Target, a bacterial PilZ domain-containing protein: MTSPKEGKPRIGIVNIERRKYPRFSIDLPIEYHRVQSTVIHTGRALNASEGGLLIYLPEKMEMGQQLSLRLFFHSGSSMNTIEMTGEVMWIDIHLDMNWGDYRTGLKLIDISPEDLERLKDFLLSLTN

Starting nanobody: DVQLVESGGGLVQPGGSLRLSCAASGDDFSDYIFGWYRQAPGKQRELVATILSDGSTYYADSVKGRFTISRDNAKNTVYLQMNSLRPEDTAVYYCNAWNEEKWSADGDYWGQGTLVTVSS

Predicted structure:
Amino acid sequence: MTSPKEGKPRIGIVNIERRKYPRFSIDLPIEYHRVQSTVIHTGRALNASEGGLLIYLPEKMEMGQQLSLRLFFHSGSSMNTIEMTGEVMWIDIHLDMNWGDYRTGLKLIDISPEDLERLKDFLLSLTN
Amino acid sequence: DVQLVESGGGLVQPGGSLRLSCAASGDDFSDYIFGWYRQAPGKQRELVATILSDGSTYYADSVKGRFTISRDNAKNTVYLQMNSLRPEDTAVYYCNAWNEEKWSADGDYWGQGTLVTVSS
């Protein structure tokens, strides 16, 4: 089994993890800005769950920074957006990837009920 | 459903050490991610350390090398070992718990805080 290596976006030393809720590999563009700023930047979301995102950014954030995010995905012929606020809980340098230098873990701290349902539906559609 | 109680704060001289504890009650301690936050008078609360459910640790730049977060799943307790304390570390320290895999209408959980004063 490629075991333990397929449960996370990492290849290498097996890390045994127990997860009660699904986490999904994705590759979706995001727009984000620091909540205190109006300057919009772009990044990528590469892992998602109901409570958090794993994003890759070209810049290092500070622990605890709140970000306003827009996640884009297609459903049929329509482009959809999900808007949320996340807080940076951890930052890691990931130099051997093509997605950016700073792997950043976000806690989801605000999302409308409508967008939460869209997120859940989108994630569920990936379980096939 | 999680209650968090911090302890271990107090008065210490610059260069000294303290260990804060966060006792958690409730189910599923091992599934939670914990953070230590601090809030100095007149300032916004800031995250200083995070420990993931798998034990991985992360620190704000201002405390790297001086603070160590750890967890003991058998005792349902999270610790913050603070060494080489400076006056700017003076704050109320709060423990926080959340489950990154599941959104909750209640959000995350917070303790009441414990005061750390670093003063000559």

The site spans a strand surface around target Glu87 to Asp92 and Leu106 to Leu108, loops carrying Arg19 to Arg23 and Glu50 to Gly51, and a helix bearing Leu116. The nanobody meets it mainly with CDR2, CDR3 and nearby framework residues. Numbering is sequential along each chain, rather than by an antibody scheme.

All structures here are predicted, and each mutation's effect is inferred from how a model rates the interface, with nothing measured. Each trial mutates the working design, the best nanobody so far, and is compared with it.

## Trial 1: CDR1 and CDR2

How does the starting nanobody respond to D28E+T50M+Y58M?

It ranks far lower, with no reliable pose. Binder Thr50 normally hydrogen-bonds to the backbone of target Met89, while binder Tyr58 lies against target Met63, Trp90 and Ile91. Methionine offers neither a hydroxyl nor a flat ring, so either loss could matter. Binder Asp28 only grazes target Lys20.

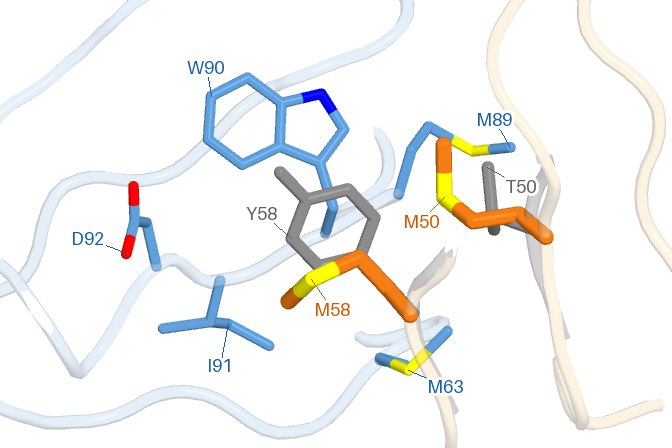
Y58M and T50M near target Met63, Met89 and Trp90, with old side chains gray, new ones orange and target residues blue. Throughout, dashed lines are the polar contacts of just the one model drawn; some don't hold up in repeat predictions, and the text doesn't count them.

## Trial 2: Positions 58 and 102

What follows from Y58L+K102Q?

Predicted binding is greatly reduced, and the model cannot place the variant with confidence. Leucine keeps binder position 58 hydrophobic but lacks the ring. The CDR3 lysine that rests on target Tyr21 changes too, so the cause is uncertain.

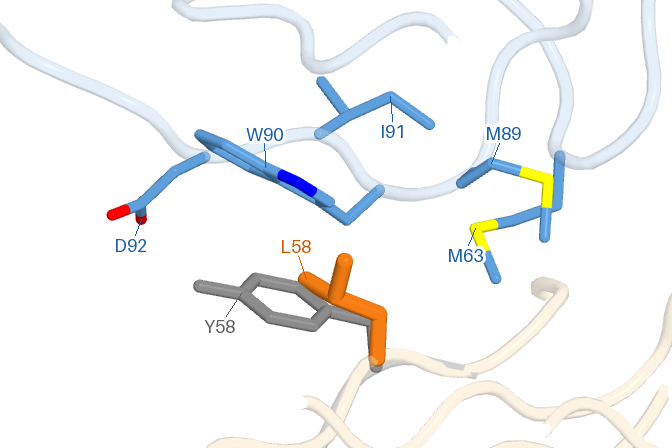
Y58L, overlaid on the earlier pose, near target Met63, Trp90 and Ile91.

## Trial 3: Positions 59 and 108

Does Y59F+D108N alter the ranking?

It stays about level, and the starting design is retained. Binder residue 59 skims target Met63 with or without its hydroxyl. Neutral Asn108 gives up the salt bridge to target Lys107, but binder Tyr37 gains a hydrogen bond to that lysine, perhaps compensating.

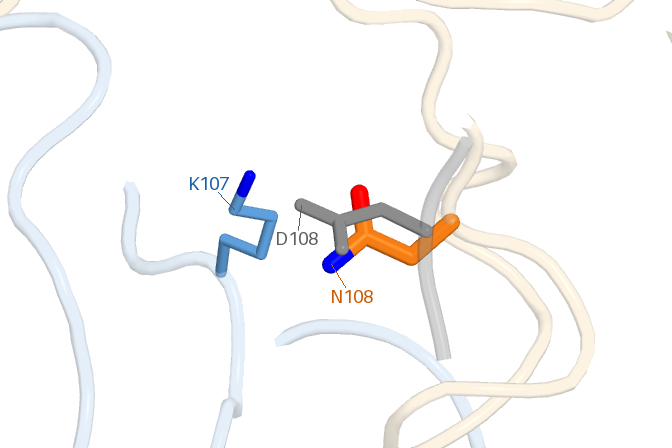
D108N beside target Lys107.

## Trial 4: CDR2 and CDR3

What does S53E+S56K+W103M do?

Predicted binding is improved, and this becomes the working design. In CDR2, Lys56 forms a salt bridge with target Asp92, where serine made no lasting contact; residue 53 makes none before or after. In CDR3, Met103 keeps the tryptophan's contacts with target Glu50, Leu108, Ile111 and Leu116, losing only Ile109. Binder Tyr37 also bonds to target Lys107. The new charge pair or the slimmer side chain may help, but their effects are not separated.

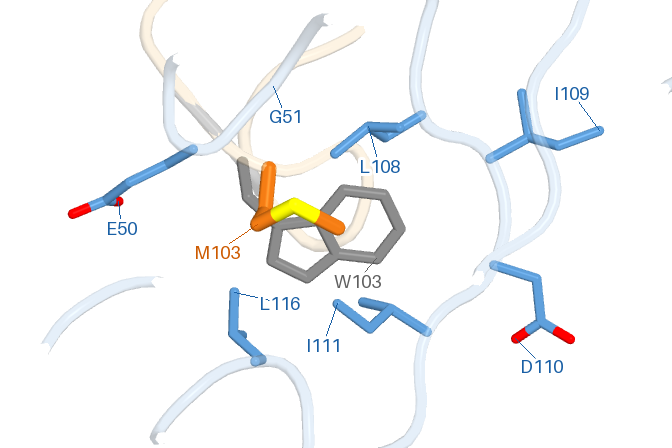
W103M among target Glu50, Leu108, Ile111 and Leu116.

## Trial 5: Position 53

What happens with E53M alone?

Predicted binding is essentially unchanged, so Glu53 stays. Neither side chain holds a contact with the target in these poses, which may explain why trading charge for hydrophobicity matters so little.

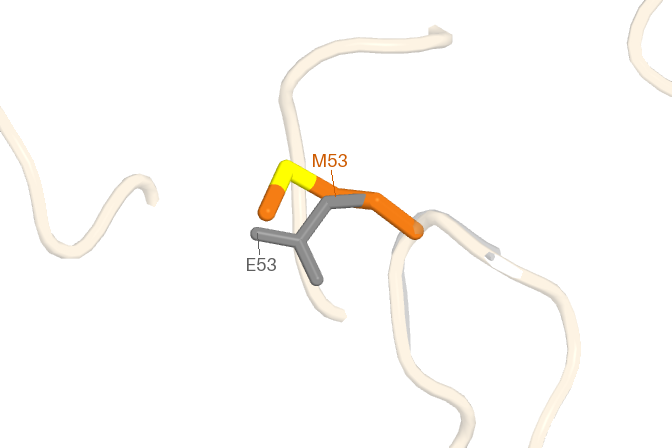
E53M, with the old binder overlaid on the new pose and no target residue close enough to draw.

## Trial 6: Prolines in CDR3

How does E100P+S104P fare?

The calculation favors it, and both prolines are carried forward. Binder Pro100 loses the salt bridge to target Arg23 and a backbone bond to Gly52, yet still touches Arg23 and keeps backbone hydrogen bonds to target Ser49 and Gly51. Binder Pro104 rests against target Leu108, whose backbone the serine had hydrogen-bonded. Proline restricts backbone motion, so the pair may hold CDR3 in a suitable shape.

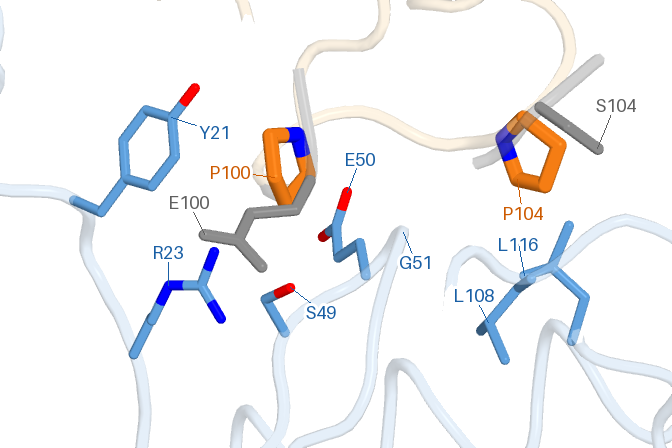
E100P and S104P with target Arg23, Ser49, Gly51 and Leu108.

## Trial 7: Positions 50, 59 and 99

Where does T50Y+Y59H+N99G rank?

It falls far below the working design and yields no trustworthy pose. Binder residues 59 and 99 have little or no target contact beforehand, so suspicion falls on replacing Thr50, whose small side chain bonds to the backbone of target Met89. Tyrosine may not fit there, though glycine could also loosen CDR3.

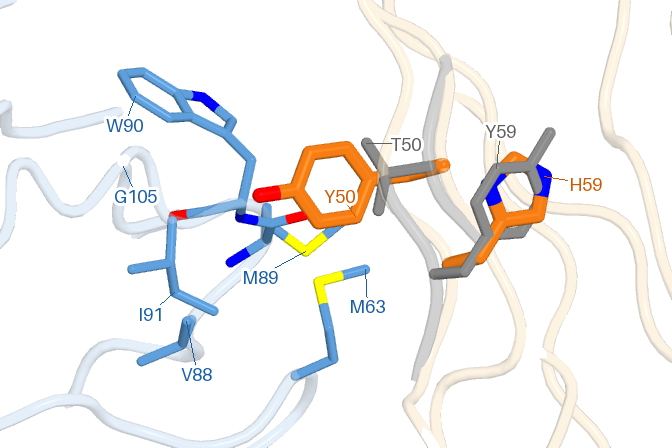
T50Y and Y59H, overlaid on the earlier pose, near target Met63, Met89 and Trp90.

## Trial 8: Positions 58 and 104

What is the effect of Y58L+P104M?

This pair is strongly disfavored by the calculation. Binder Leu58 still touches target Met63, Trp90 and Ile91, but loses the contact and hydrogen bond that tyrosine now makes with target Asp92. Binder Met104 reaches target Ile109 as well as Leu108, while Pro100 loses its backbone bond to target Gly51. Both the missing hydroxyl and a more flexible CDR3 are plausible causes.

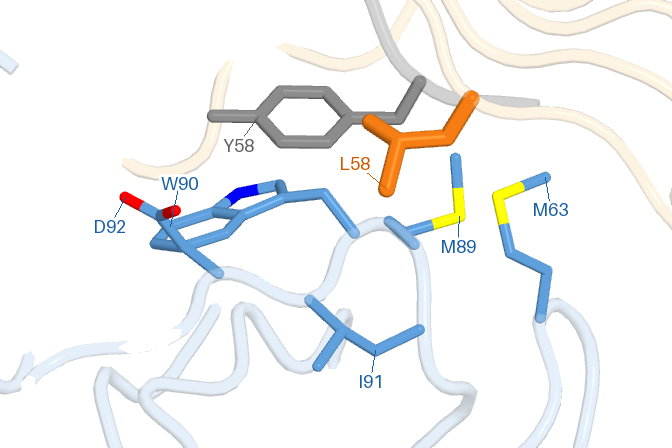
Y58L facing target Met63, Trp90, Ile91 and Asp92.

## Trial 9: Position 103

How does M103S compare?

It ranks higher and becomes the working design. Binder Met103 touches target Glu50, Leu116 and Lys120, whereas serine keeps only Leu116. This mutation alone earns the gain, although the contacts do not explain it. Possibly a small residue lets the proline-containing loop settle more easily.

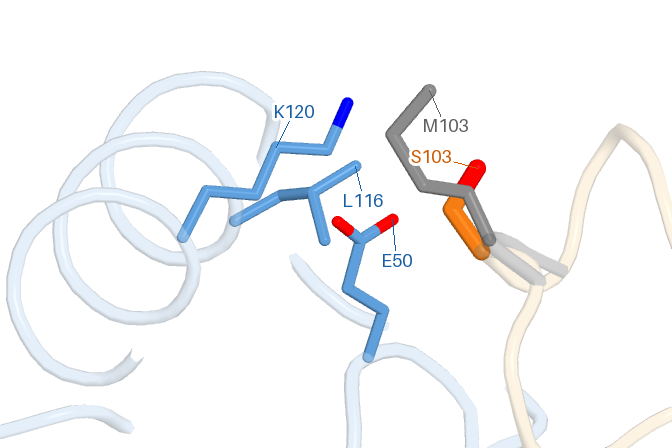
M103S near target Glu50, Leu116 and Lys120.

## Trial 10: Positions 101 and 103

What comes of E101D+S103G?

The ranking hardly moves, and neither mutation is kept. Binder Asp101 retains the contact with target Tyr21 and adds salt bridges to Arg19 and Arg23. Binder Gly103 leaves target Leu116 and only brushes Glu50 and Gly51. The gain and loss may cancel, or both may be minor.

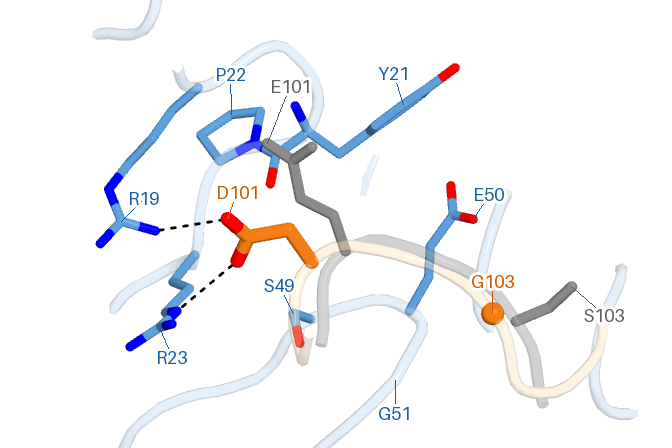
E101D and S103G with target Arg19, Tyr21, Arg23 and Glu50.

## Trial 11: All three CDRs

How is I33V+Y58D+N96R rated?

Predicted binding is sharply reduced. Binder Asp58 bonds to the backbone of target Ile91 but loses the tyrosine's link to Asp92, a residue it would tend to repel. Binder Arg96 pairs with target Glu87, yet puts positive charge beside target Lys107, formerly the asparagine's hydrogen-bond partner. Binder Val33 loses a faint contact with target Arg23, and binder Trp98 lets go of target Gly51 and Leu106. Mismatched charges could account for the drop.

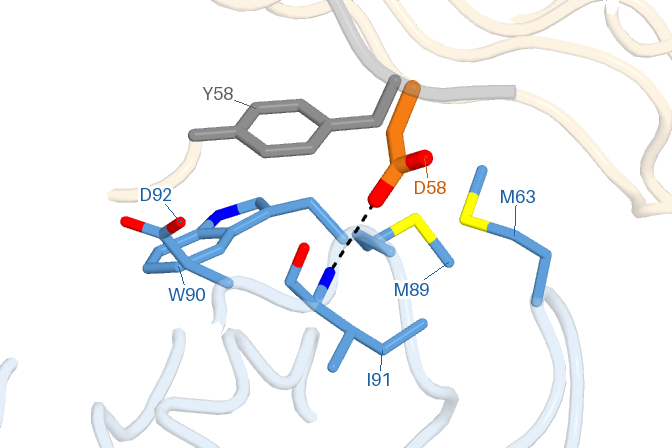
Y58D beside target Met63, Trp90, Ile91 and Asp92.

## Trial 12: Positions 100 and 103

What if P100E+S103W restores two starting residues?

The variant ranks much lower. Binder Glu100 regains its salt bridge to target Arg23 but lacks the proline's backbone bond to Gly51. Binder Trp103 spreads across target Leu108 to Ile111, while Trp98 loses its bond to target Gly51 and its contacts with Met89 and Leu106. The added contacts seem to come at the cost of how the rest of CDR3 sits.

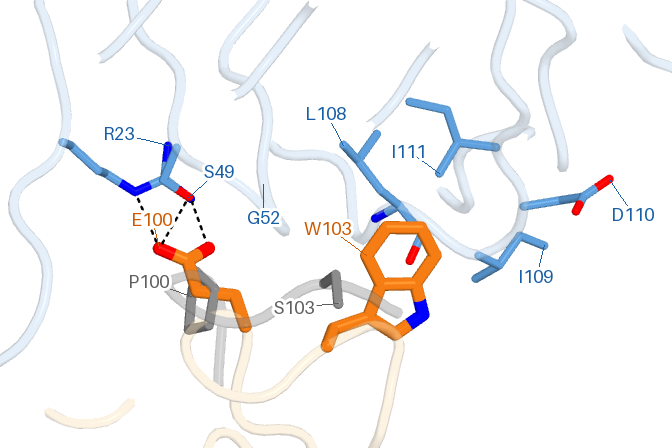
P100E and S103W near target Arg23, Ser49, Leu108 and Ile111.

## Trial 13: Positions 28, 53 and 59

Does D28N+E53D+Y59G make a difference?

Predicted binding is about the same, and the working design stands. By this stage binder Asp28 pairs with target Lys20, and binder Glu53 pairs with target Arg19 and hydrogen-bonds to Tyr21. Neutral Asn28 and the shorter Asp53 lose these links, suggesting they contribute little. Binder residue 59 still skims target Met63, even as glycine.

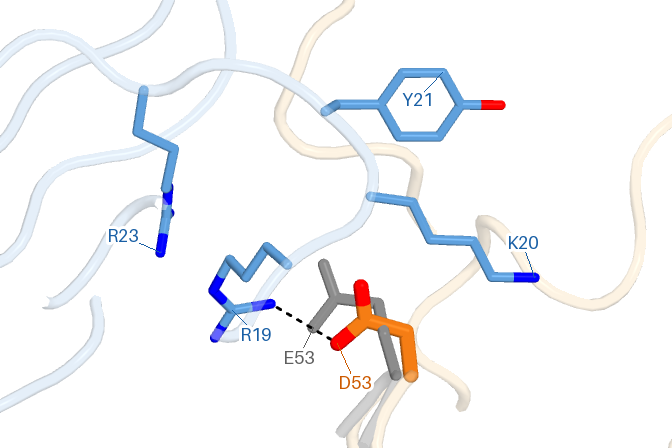
E53D near target Arg19, Lys20 and Tyr21.

## Trial 14: Position 106

What does the calculation make of D106T?

It shows no real preference, so Asp106 remains. This CDR3 position has no persistent target contact as either residue, and its charge appears dispensable.

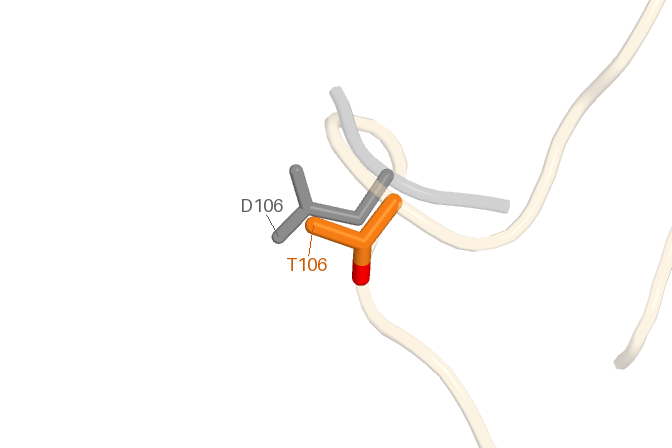
D106T, with no target residue near enough to be shown.

## Trial 15: Positions 58, 96 and 108

How does the design take Y58H+N96R+D108G?

The combination is heavily disfavored, leaving no dependable pose. Histidine is probably too short to copy binder Tyr58's bond to target Asp92. The other mutations replace two partners of target Lys107, the hydrogen-bonding Asn96 and salt-bridging Asp108, and introduce a like charge. Any of these changes could contribute.

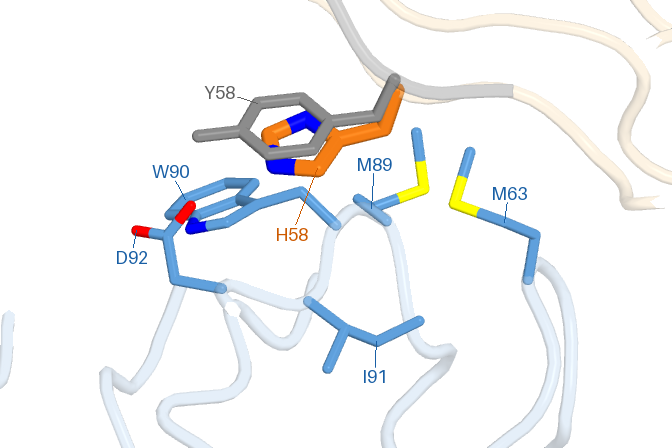
Y58H, overlaid on the earlier pose, near target Met63, Trp90 and Asp92.

## Trial 16: Positions 98 and 102

What results from W98Y+K102N?

Predicted binding is markedly reduced, and the pose shifts. Binder Trp98 hydrogen-bonds to the backbone of target Gly51 and nestles against Gly51, Met89, Leu106 and Lys107; tyrosine keeps only Lys107. Binder residue 102 just grazes target Glu50 and Gly51 in both versions, so losing the broad indole ring and its NH is the likelier cause.

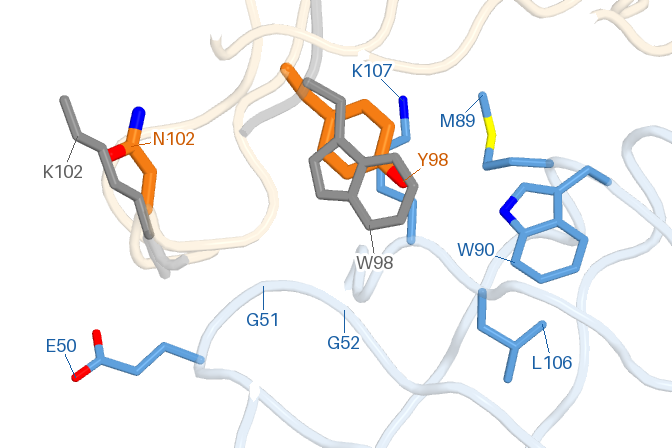
W98Y and K102N among target Gly51, Met89, Leu106 and Lys107.

## Trial 17: Position 28

Where does D28Y leave the design?

It ranks about equally, and Asp28 is retained. This CDR1 residue trades a salt bridge with target Lys20 for contact with target Arg18, again suggesting a tolerant position.

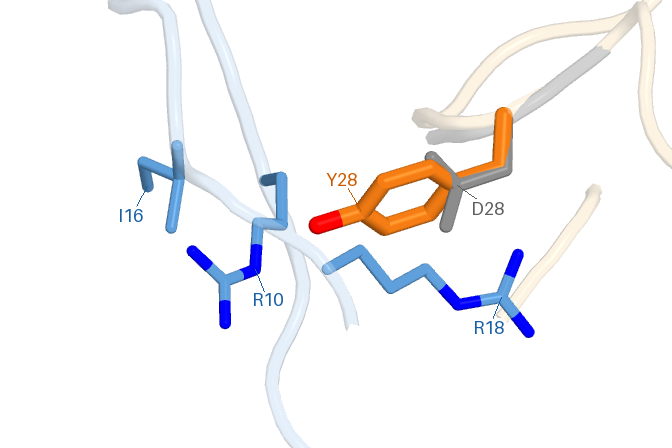
D28Y near target Arg10, Ile16 and Arg18, with the old binder overlaid on the new pose.

## What the predictions favor

The best design overall comes from trial 9 and carries S53E+S56K+E100P+W103S+S104P. It ranks far above the start, with a confidently predicted interface.

Final nanobody: DVQLVESGGGLVQPGGSLRLSCAASGDDFSDYIFGWYRQAPGKQRELVATILEDGKTYYADSVKGRFTISRDNAKNTVYLQMNSLRPEDTAVYYCNAWNPEKSPADGDYWGQGTLVTVSS

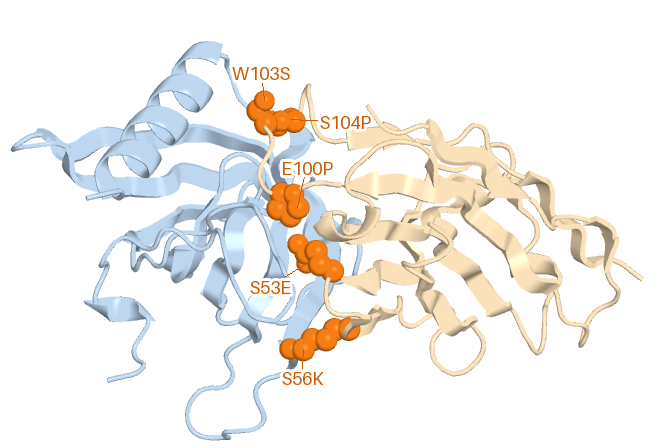
The final complex, with the target pale blue, the binder pale orange and side chains that differ from the start as orange spheres.

On the target's strands, the predictions favor keeping binder Tyr58, with its ring against target Met63, Trp90 and Ile91 and its hydrogen bond to Asp92. They also favor tryptophan at binder position 98, bridging target Gly51, Met89, Leu106 and Lys107, and small, polar Thr50 beside target Met89. Every variant replacing one of these ranks far lower, though always with other mutations present. Binder Asn96 suits target Lys107, while framework Tyr37 and Leu47 cover target Glu87 and Met63.

In CDR3, the calculation prefers prolines at 100 and 104, tested as a pair, and a small residue such as serine at 103. Binder positions 28, 53, 59 and 106 look tolerant. Lys56 arrives in a favored combination, but its salt bridge is not a steady feature of the final interface.

The predictions argue against shrinking the aromatic residues at 58 and 98, adding bulk at 50 or 103, and placing like charges beside target Asp92 or Lys107. Extra salt bridges or contacts do not by themselves ensure better predicted binding.